# Tuning a nanobody against a Bryobacterales Hsp20 protein

The target is an Hsp20/alpha crystallin family protein from Bryobacterales. Its site consists mainly of two strand segments, one of them preceded by a short helix.

Target sequence: MQEKPKQLLVLFAAAPARQEVHWRPPVDVYRTPDGWLLKFELAGVRLEDISIHRQGGRVTVSGVRRDWVLEEGYHHHLMEIAYSRFERTVELPWDPGDVNIGVEYRDGILLIRLSEMRIRG

Starting nanobody, 123 residues: QVQLQESGGGLVQAGSSLRLACAATGSTSNILSMGWYRQAPGKQRGMVAIIYRNGNTNYADSVKGRFTISRDNAKNTVYLQMNSLKPEDTATYYCHALLVTVSGSFPDNNNYWGQGTQVTVSS

The predicted pose of the binder on its target:
């Protein structure tokens, strides 16, 4: 009989949950030749409900996913899709400083590209 | 693509107020956020205030309680009310807009910047 479940080390690094945050979007983070690419899965989130905030090497995506399916007369049988307030913060290994920022939202995927730029005065 | 035009900068005494304005023209329907950044000589450009599409705001700690960002949707204009100005607030203030691409191809950059307006606060 197994007395204790194994702990997942990834849980030690999880960001603190806010009491009002209902779900955390999945994210892929790529190190690219000239910077970073962040890919958030936000299926069903409307563009106007997305907020992006960057502070140094920390990028936060937040907002709300609205459930638009009519519920009058519906009985919940199996409910796995999370709705309402979301938030996900990605901490890069270092602050990339001044970067070009490209943002694309398509098919429920938010892409944030951070590209290093050369500044020579 | 958008164009950003700042106004309202100037030279003032410590303790005074100023109001900056930034008017956006062009393809404004894809703006996710607008805001103000500032840069003093020899320092890196830093965030001052951001207003998001849904009306939420974010401020640098150094300006909280003194500065207020607001938006007039009819004019596609954001304002920065700067109260209780200090010599440390002296900088070039830049309007910024972050756009999103929702179709077609690609952006090389979705950041747009105004030309900057000088704010100088003398003691």
């Amino acid at each position: 009989m197994q007395e204790k479940p194994k702990q997942l080390l990834v849980l030690f690094a999880a960001a603190p949950a806010r009491q009002e945050v209902h779900w955390r979007p999945p994210v892929d983070v790529y190190r690219t030749p000239d910077g970073w690419l962040l890919k958030f899965e936000l299926a069903g989130v409307r563009l106007e409900d997305i907020s992006i905030h960057r502070q140094g090497g920390r990028v936060t995506v937040s907002g709300v996913r609205r459930d638009w399916v009519l519920e009058e007369g519906y009985h919940h049988h199996l409910m796995e899709i999370a709705y309402s307030r979301f938030e996900r913060t990605v901490e890069l290994p270092w602050d990339p400083g001044d970067v070009n920022i490209g943002v694309e939202y398509r098919d429920g995927i938010l892409l944030i590209r951070l590209s290093e730029m050369r500044i020579r005065g | 693509q958008v164009q950003l035009q700042e106004s309202g900068g100037g030279l003032v005494q410590a303790g005074s107020s100023l109001r900056l304005a930034c008017a956006a023209t062009g393809s404004t329907s894809n703006i996710l956020s607008m805001g103000w950044y500032r840069q003093a000589p020899g320092k890196q450009r830093g965030m001052v205030a951001i207003i998001y599409r849904n009306g939420n705001t974010n401020y640098a700690d150094s300006v909280k309680g003194r500065f207020t960002i607001s938006r007039d949707n009819a004019k596609n204009t954001v304002y920065l009310q700067m109260n209780s100005l200090k010599p440390e607030d002296t900088a070039t203030y830049y309007c910024h807009a972050l756009l999103v691409t929702v179709s077609g191809s690609f952006p090389d950059n979705n950041n747009y910047w105004g030309q900057g307006t000088q704010v100088t606060v003398s003691s």

Numbering runs sequentially along each chain, with no antibody scheme. Every structure and every effect on binding here is computed rather than measured.

At the start, the binder's CDR1 and CDR2 meet the target's helix and strand from Leu47 to His53, while CDR3 runs along the target strand from Asn100 to Tyr105. Each mutant is made from, and compared with, the best design so far, which I call the reference.

## CDR2 and the central hydrophobic patch

The first mutant changes asparagine 54 to serine in CDR2, and it is predicted to bind about as strongly as the reference. Asn54 only grazes target Glu48 and Ser51, whereas Ser54 forms a main-chain hydrogen bond with Glu48. That bond brings no clear benefit, so the starting design remains the reference.

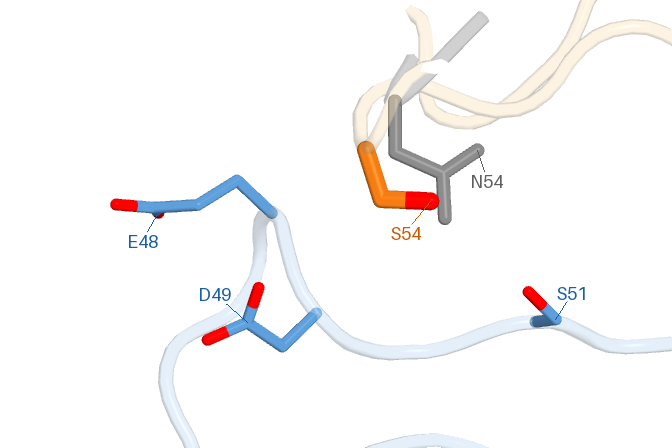
Asparagine 54 to serine, with the old side chain in gray, the new one in orange, and target Glu48, Asp49 and Ser51 in blue. The close-ups each come from a single predicted structure, whose polar contacts are dashed; the text counts only contacts that most of the models share.

According to the prediction, valine 100 to serine in CDR3 makes the binder worse at holding the target. Val100 rests against target Leu47, Val103, Glu104 and Tyr105, bridging both halves of the site, and the serine version cannot be placed reliably. A small polar group is probably a poor partner for this largely greasy patch. Valine stays.

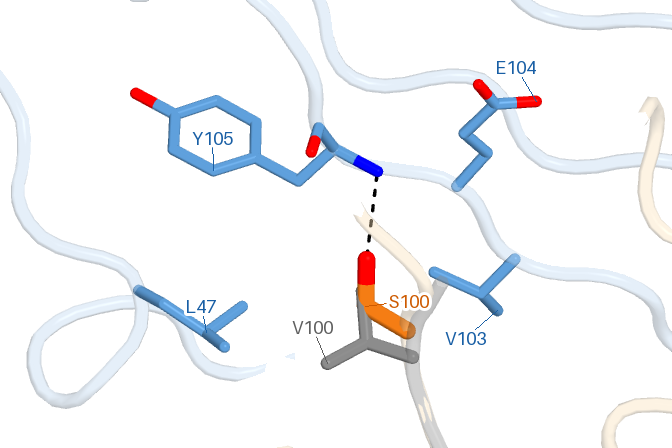
Valine 100 to serine, with target Leu47, Val103, Glu104 and Tyr105.

If the binder takes tyrosine 52 to isoleucine in CDR2, together with leucine 99 to serine and valine 102 to threonine in CDR3, it is expected to bind far more strongly. Tyr52 lies against target Ser51 and Ile52 and hydrogen bonds to His53, while the new isoleucine sits nearer the helix, on target Asp49, Ile50 and Ser51. Binder positions 99 and 102 make only glancing contact before and after.

Elsewhere, binder Ile50 now meets target His53, binder Asn54 settles against target Glu48, and binder Gln44 hydrogen bonds to target Asp95, though binder Thr101 loses its packing with target Glu104. The contacts point toward position 52, but this mutant cannot separate the three substitutions. All three go into the new reference.

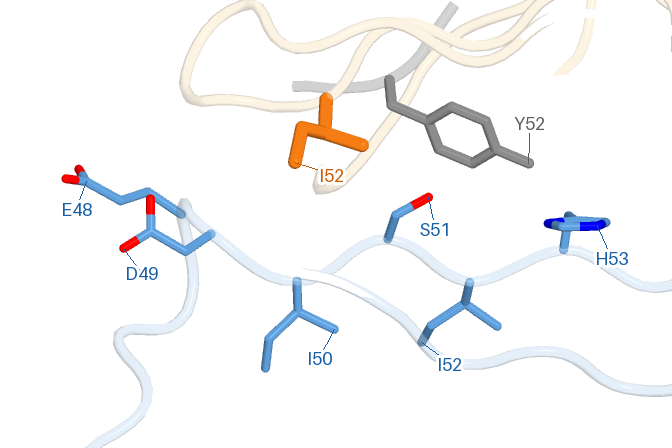
Tyrosine 52 to isoleucine, with the target stretch from Glu48 to His53.

With leucine 32 to glycine in place in CDR1, modelled binding is far weaker than for the reference. Leu32 covers target Leu47 and Ile52, and without it no dependable binding arrangement emerges. Glycine removes that hydrophobic contact and may also loosen the loop, so leucine is kept.

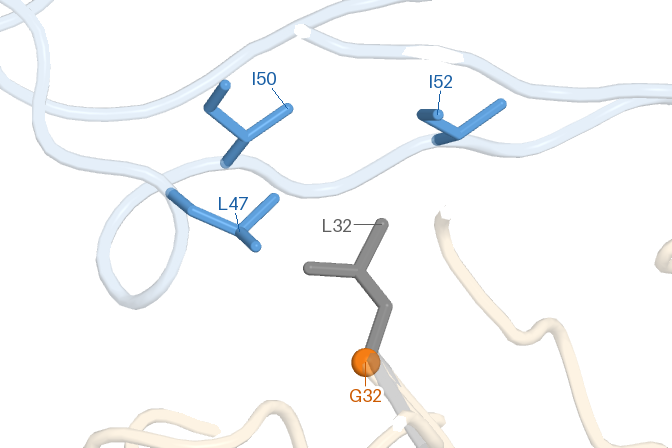
Leucine 32 to glycine, with target Leu47, Ile50 and Ile52.

## The CDR3 backbone and the target strand

The next mutant changes threonine 101 to proline, and it is predicted to bind far less strongly than the reference. Thr101 pairs its backbone with those of target Val103 and Tyr105, as neighbouring strands do in a sheet. The mutant has no trustworthy docked structure, plausibly because proline lacks the amide hydrogen for such pairing and restricts the backbone's shape.

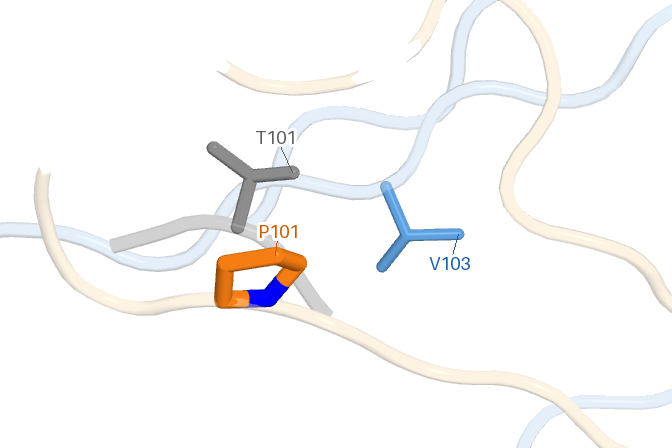
Threonine 101 to proline, overlaid on the earlier design's pose, with target Val103.

Threonine 101 to tryptophan, by the prediction, makes the binder far worse at holding the target. Tryptophan does have an amide hydrogen for the pairing with target Val103 and Tyr105, yet the binder's placement again becomes uncertain. Bulk is the likely problem here, and neither substitution is carried forward.

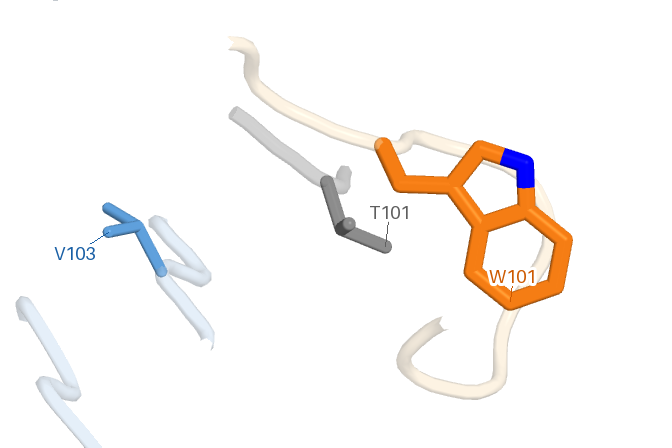
Threonine 101 to tryptophan, overlaid on the earlier design's pose, with target Val103.

## Around target His53 and the helix

Change isoleucine 50 to tyrosine in CDR2, and the binder is expected to bind more strongly. Both side chains lean on target His53, but tyrosine also hydrogen bonds to target Ser51. An aromatic ring tipped with a hydroxyl seems well suited to this polar pair. In CDR3, Phe106 comes to rest on target Gly102, Val103 and Glu104, while the Gln44 bond to target Asp95 disappears and binder Ile52 leaves target Ile50. Tyr50 joins the reference.

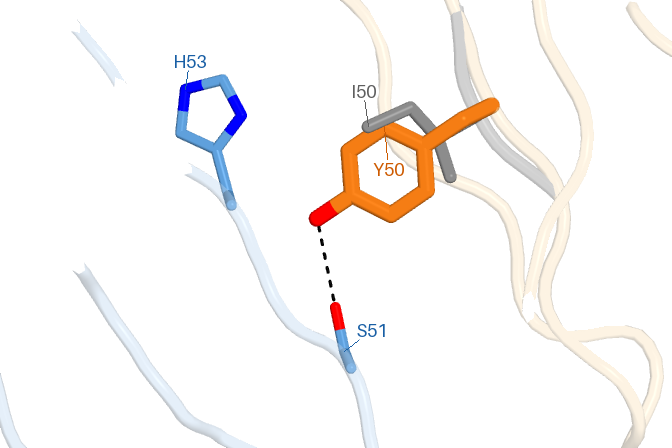
Isoleucine 50 to tyrosine, with the old binder overlaid on the new pose, beside target Ser51 and His53.

With valine 100 to alanine in place, computed binding is far weaker than for the reference. Alanine still reaches target Leu47 and Val103 but loses Glu104, and the binder shifts. Binder Leu32 trades target Leu47 for Val103, binder Met47 leaves target His53, and the Tyr50 bond to target Ser51 breaks. New contacts from binder Arg53 and Leu98 do not make up for this. Taken with the serine result, it suggests that position 100 needs enough nonpolar volume to seat the binder, so valine stays.

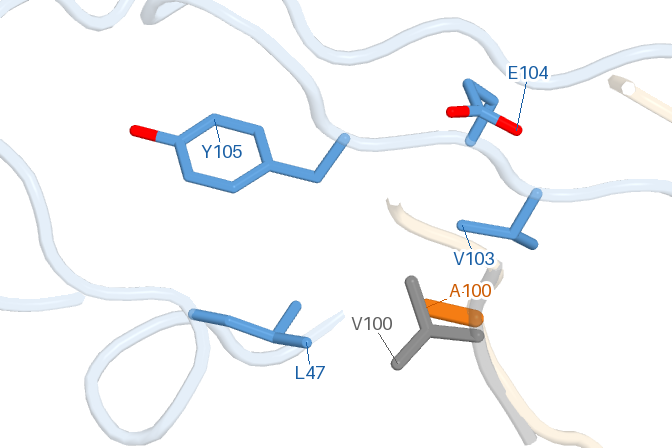
Valine 100 to alanine, with target Leu47, Val103, Glu104 and Tyr105.

A mutant combining arginine 53 to histidine and asparagine 58 to leucine in CDR2 with proline 107 to valine in CDR3 is predicted to bind far less strongly. In the reference, Arg53 lies against target Glu48, Asn58 has no lasting contact, and Pro107 brushes target Gly102 and Val103. The mutant yields no reliable complex. Losing a positive charge beside a glutamate could matter, as could losing proline's stiffness, but no single substitution can be blamed. None is kept.

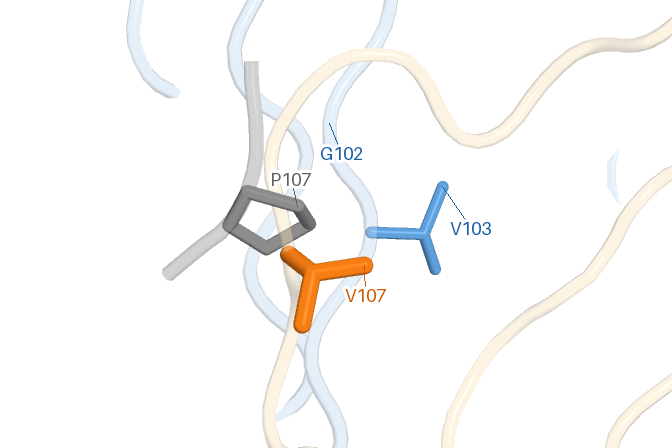
Proline 107 to valine, overlaid on the earlier design's pose, with target Gly102 and Val103.

## Target Glu104 and the CDR1–CDR2 side

According to the prediction, threonine 101 to serine makes the binder better at holding the target. The backbone pairing with target Val103 and Tyr105 survives, and where the current reference's threonine simply touches target Glu104, serine hydrogen bonds to it. The backbones of binder Ser103, Gly104 and Phe106 now bond to that glutamate too. Dropping the methyl group may let the loop close around the carboxylate. Ser101 enters the reference.

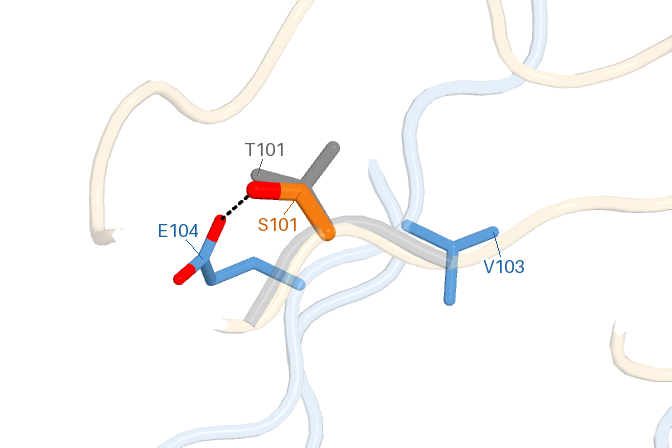
Threonine 101 to serine, with target Val103 and Glu104.

If the binder takes asparagine 30 to serine in CDR1, it is expected to bind about as strongly as before. Neither residue engages the target consistently, which fits the neutral result. Binder Arg53 picks up a contact with target Leu47, but the reference is unchanged.

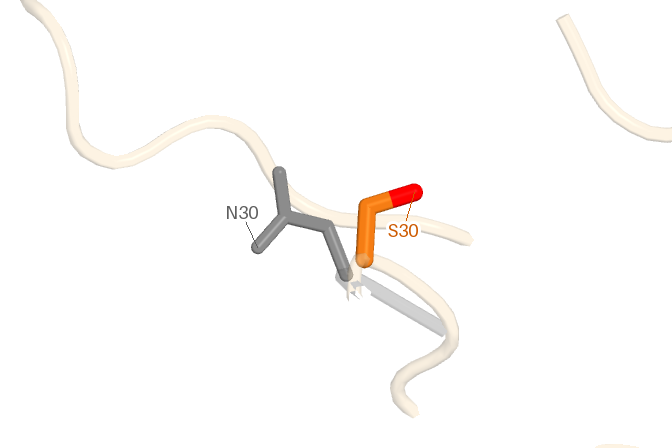
Asparagine 30 to serine, with no target residue near enough to be drawn.

With isoleucine 52 to tyrosine in place, restoring the starting residue, predicted binding is far weaker than for the reference. The isoleucine contacts target Asp49 and Ser51, and tyrosine keeps only Ser51. Although binder Val100 gains target Tyr105, the nearby contacts suffer: binder Tyr50 loses its bond to target Ser51, and binder Met47 and Asn54 stop packing against target His53 and Glu48, respectively. This isolates the value of binder Ile52, which stays, but only alongside Tyr50, where a second large ring may cause crowding.

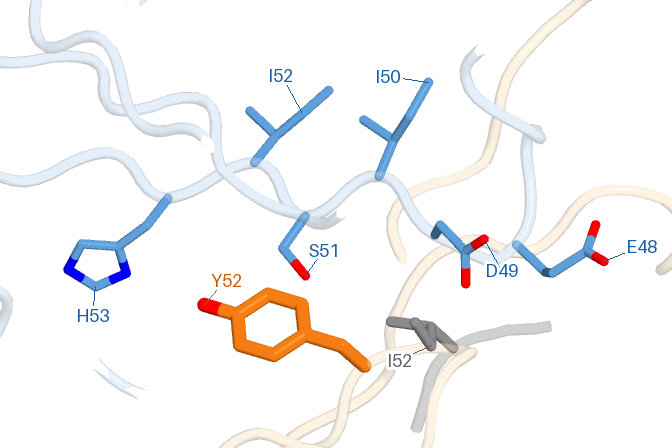
Isoleucine 52 to tyrosine, with the target stretch from Glu48 to His53.

## Along the target strand from Asn100 to Tyr105

The mutant carrying asparagine 111 to glutamate in CDR3 is predicted to bind more strongly than the reference. Old and new residues both sit against target Ile101, and no new salt bridge appears, so the contacts do not explain the gain. Glu111 is carried forward.

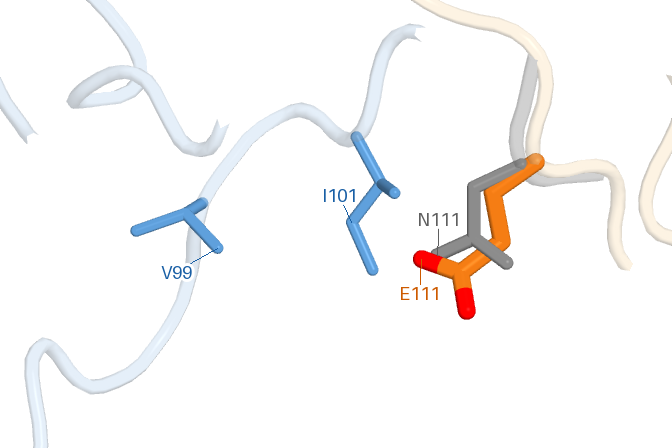
Asparagine 111 to glutamate, with target Val99 and Ile101.

The prediction has asparagine 109 to valine making the binder far worse at holding the target. This CDR3 asparagine lies against target Asn100 and hydrogen bonds to the backbone of target Ile101, while the valine mutant finds no convincing position. Valine's side chain cannot form that bond, which probably contributes to the loss. Asn109 is retained.

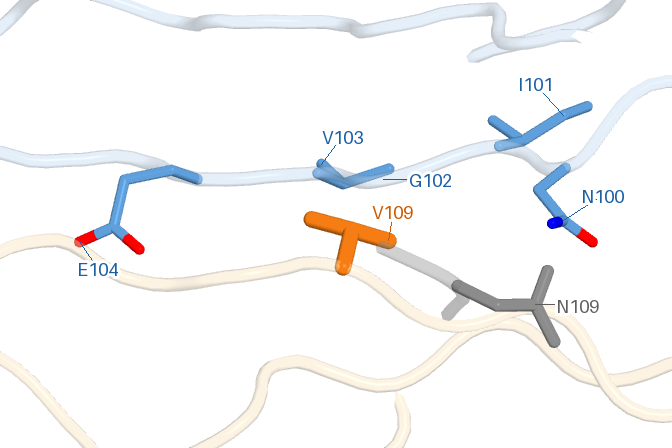
Asparagine 109 to valine, overlaid on the earlier design's pose, with the target stretch from Asn100 to Glu104.

Change serine 101 to glycine, and the binder is expected to bind less strongly. Glycine preserves the backbone pairing with target Val103 and Tyr105, but target Glu104 loses its bonds to both the serine and the backbone of binder Phe106. Small size alone seems insufficient without the hydroxyl, so serine stays.

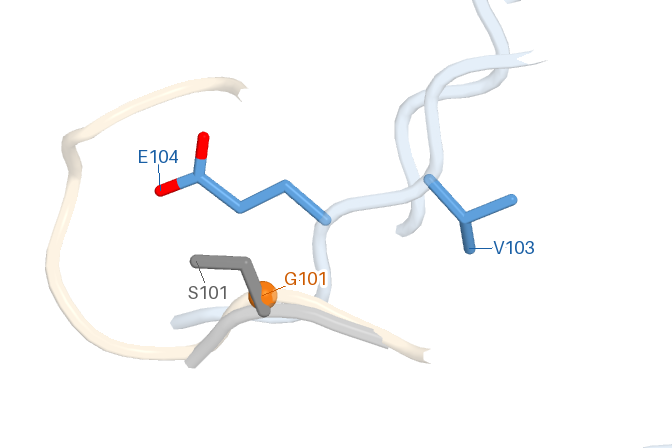
Serine 101 to glycine, with target Val103 and Glu104.

## What the target wants from a binder

The best design overall carries isoleucine 50 to tyrosine, tyrosine 52 to isoleucine, leucine 99 to serine, threonine 101 to serine, valine 102 to threonine and asparagine 111 to glutamate. It is predicted to bind far more strongly than the starting nanobody, and its interface is modelled with confidence.

Final sequence: QVQLQESGGGLVQAGSSLRLACAATGSTSNILSMGWYRQAPGKQRGMVAYIIRNGNTNYADSVKGRFTISRDNAKNTVYLQMNSLKPEDTATYYCHALSVSTSGSFPDNNEYWGQGTQVTVSS

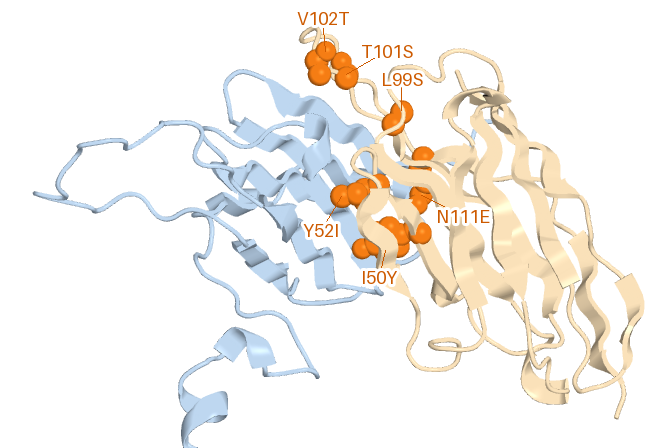
The whole final complex, with the target in pale blue, the binder in pale orange, and side chains that differ from the start as orange spheres.

The predictions favor a binder that covers target Leu47, Ile52 and Val103 with aliphatic side chains, here Leu32 and Val100, supported by Leu98. In CDR2 they favor tyrosine at 50, facing target Ser51 and His53, next to the more compact isoleucine at 52.

They also favor a CDR3 that pairs with the target strand through the backbones of binder residues 101, 108 and 110. Binder position 101 does best with serine, whose small hydroxyl side chain reaches target Glu104, and position 109 with an amide that can bond to the target backbone. Glutamate is preferred to asparagine at binder position 111, for unclear reasons. In the final model, binder Phe106 also packs broadly on the target and binder Asp108 forms a salt bridge with target Arg113, though no mutant tests either.

The predictions argue against shrinking binder Leu32 or Val100, putting proline, tryptophan or glycine at 101, pairing Tyr50 with a tyrosine at 52, placing valine at 109, or making the combined change at 53, 58 and 107. Serine at binder position 30 or 54 makes little predicted difference.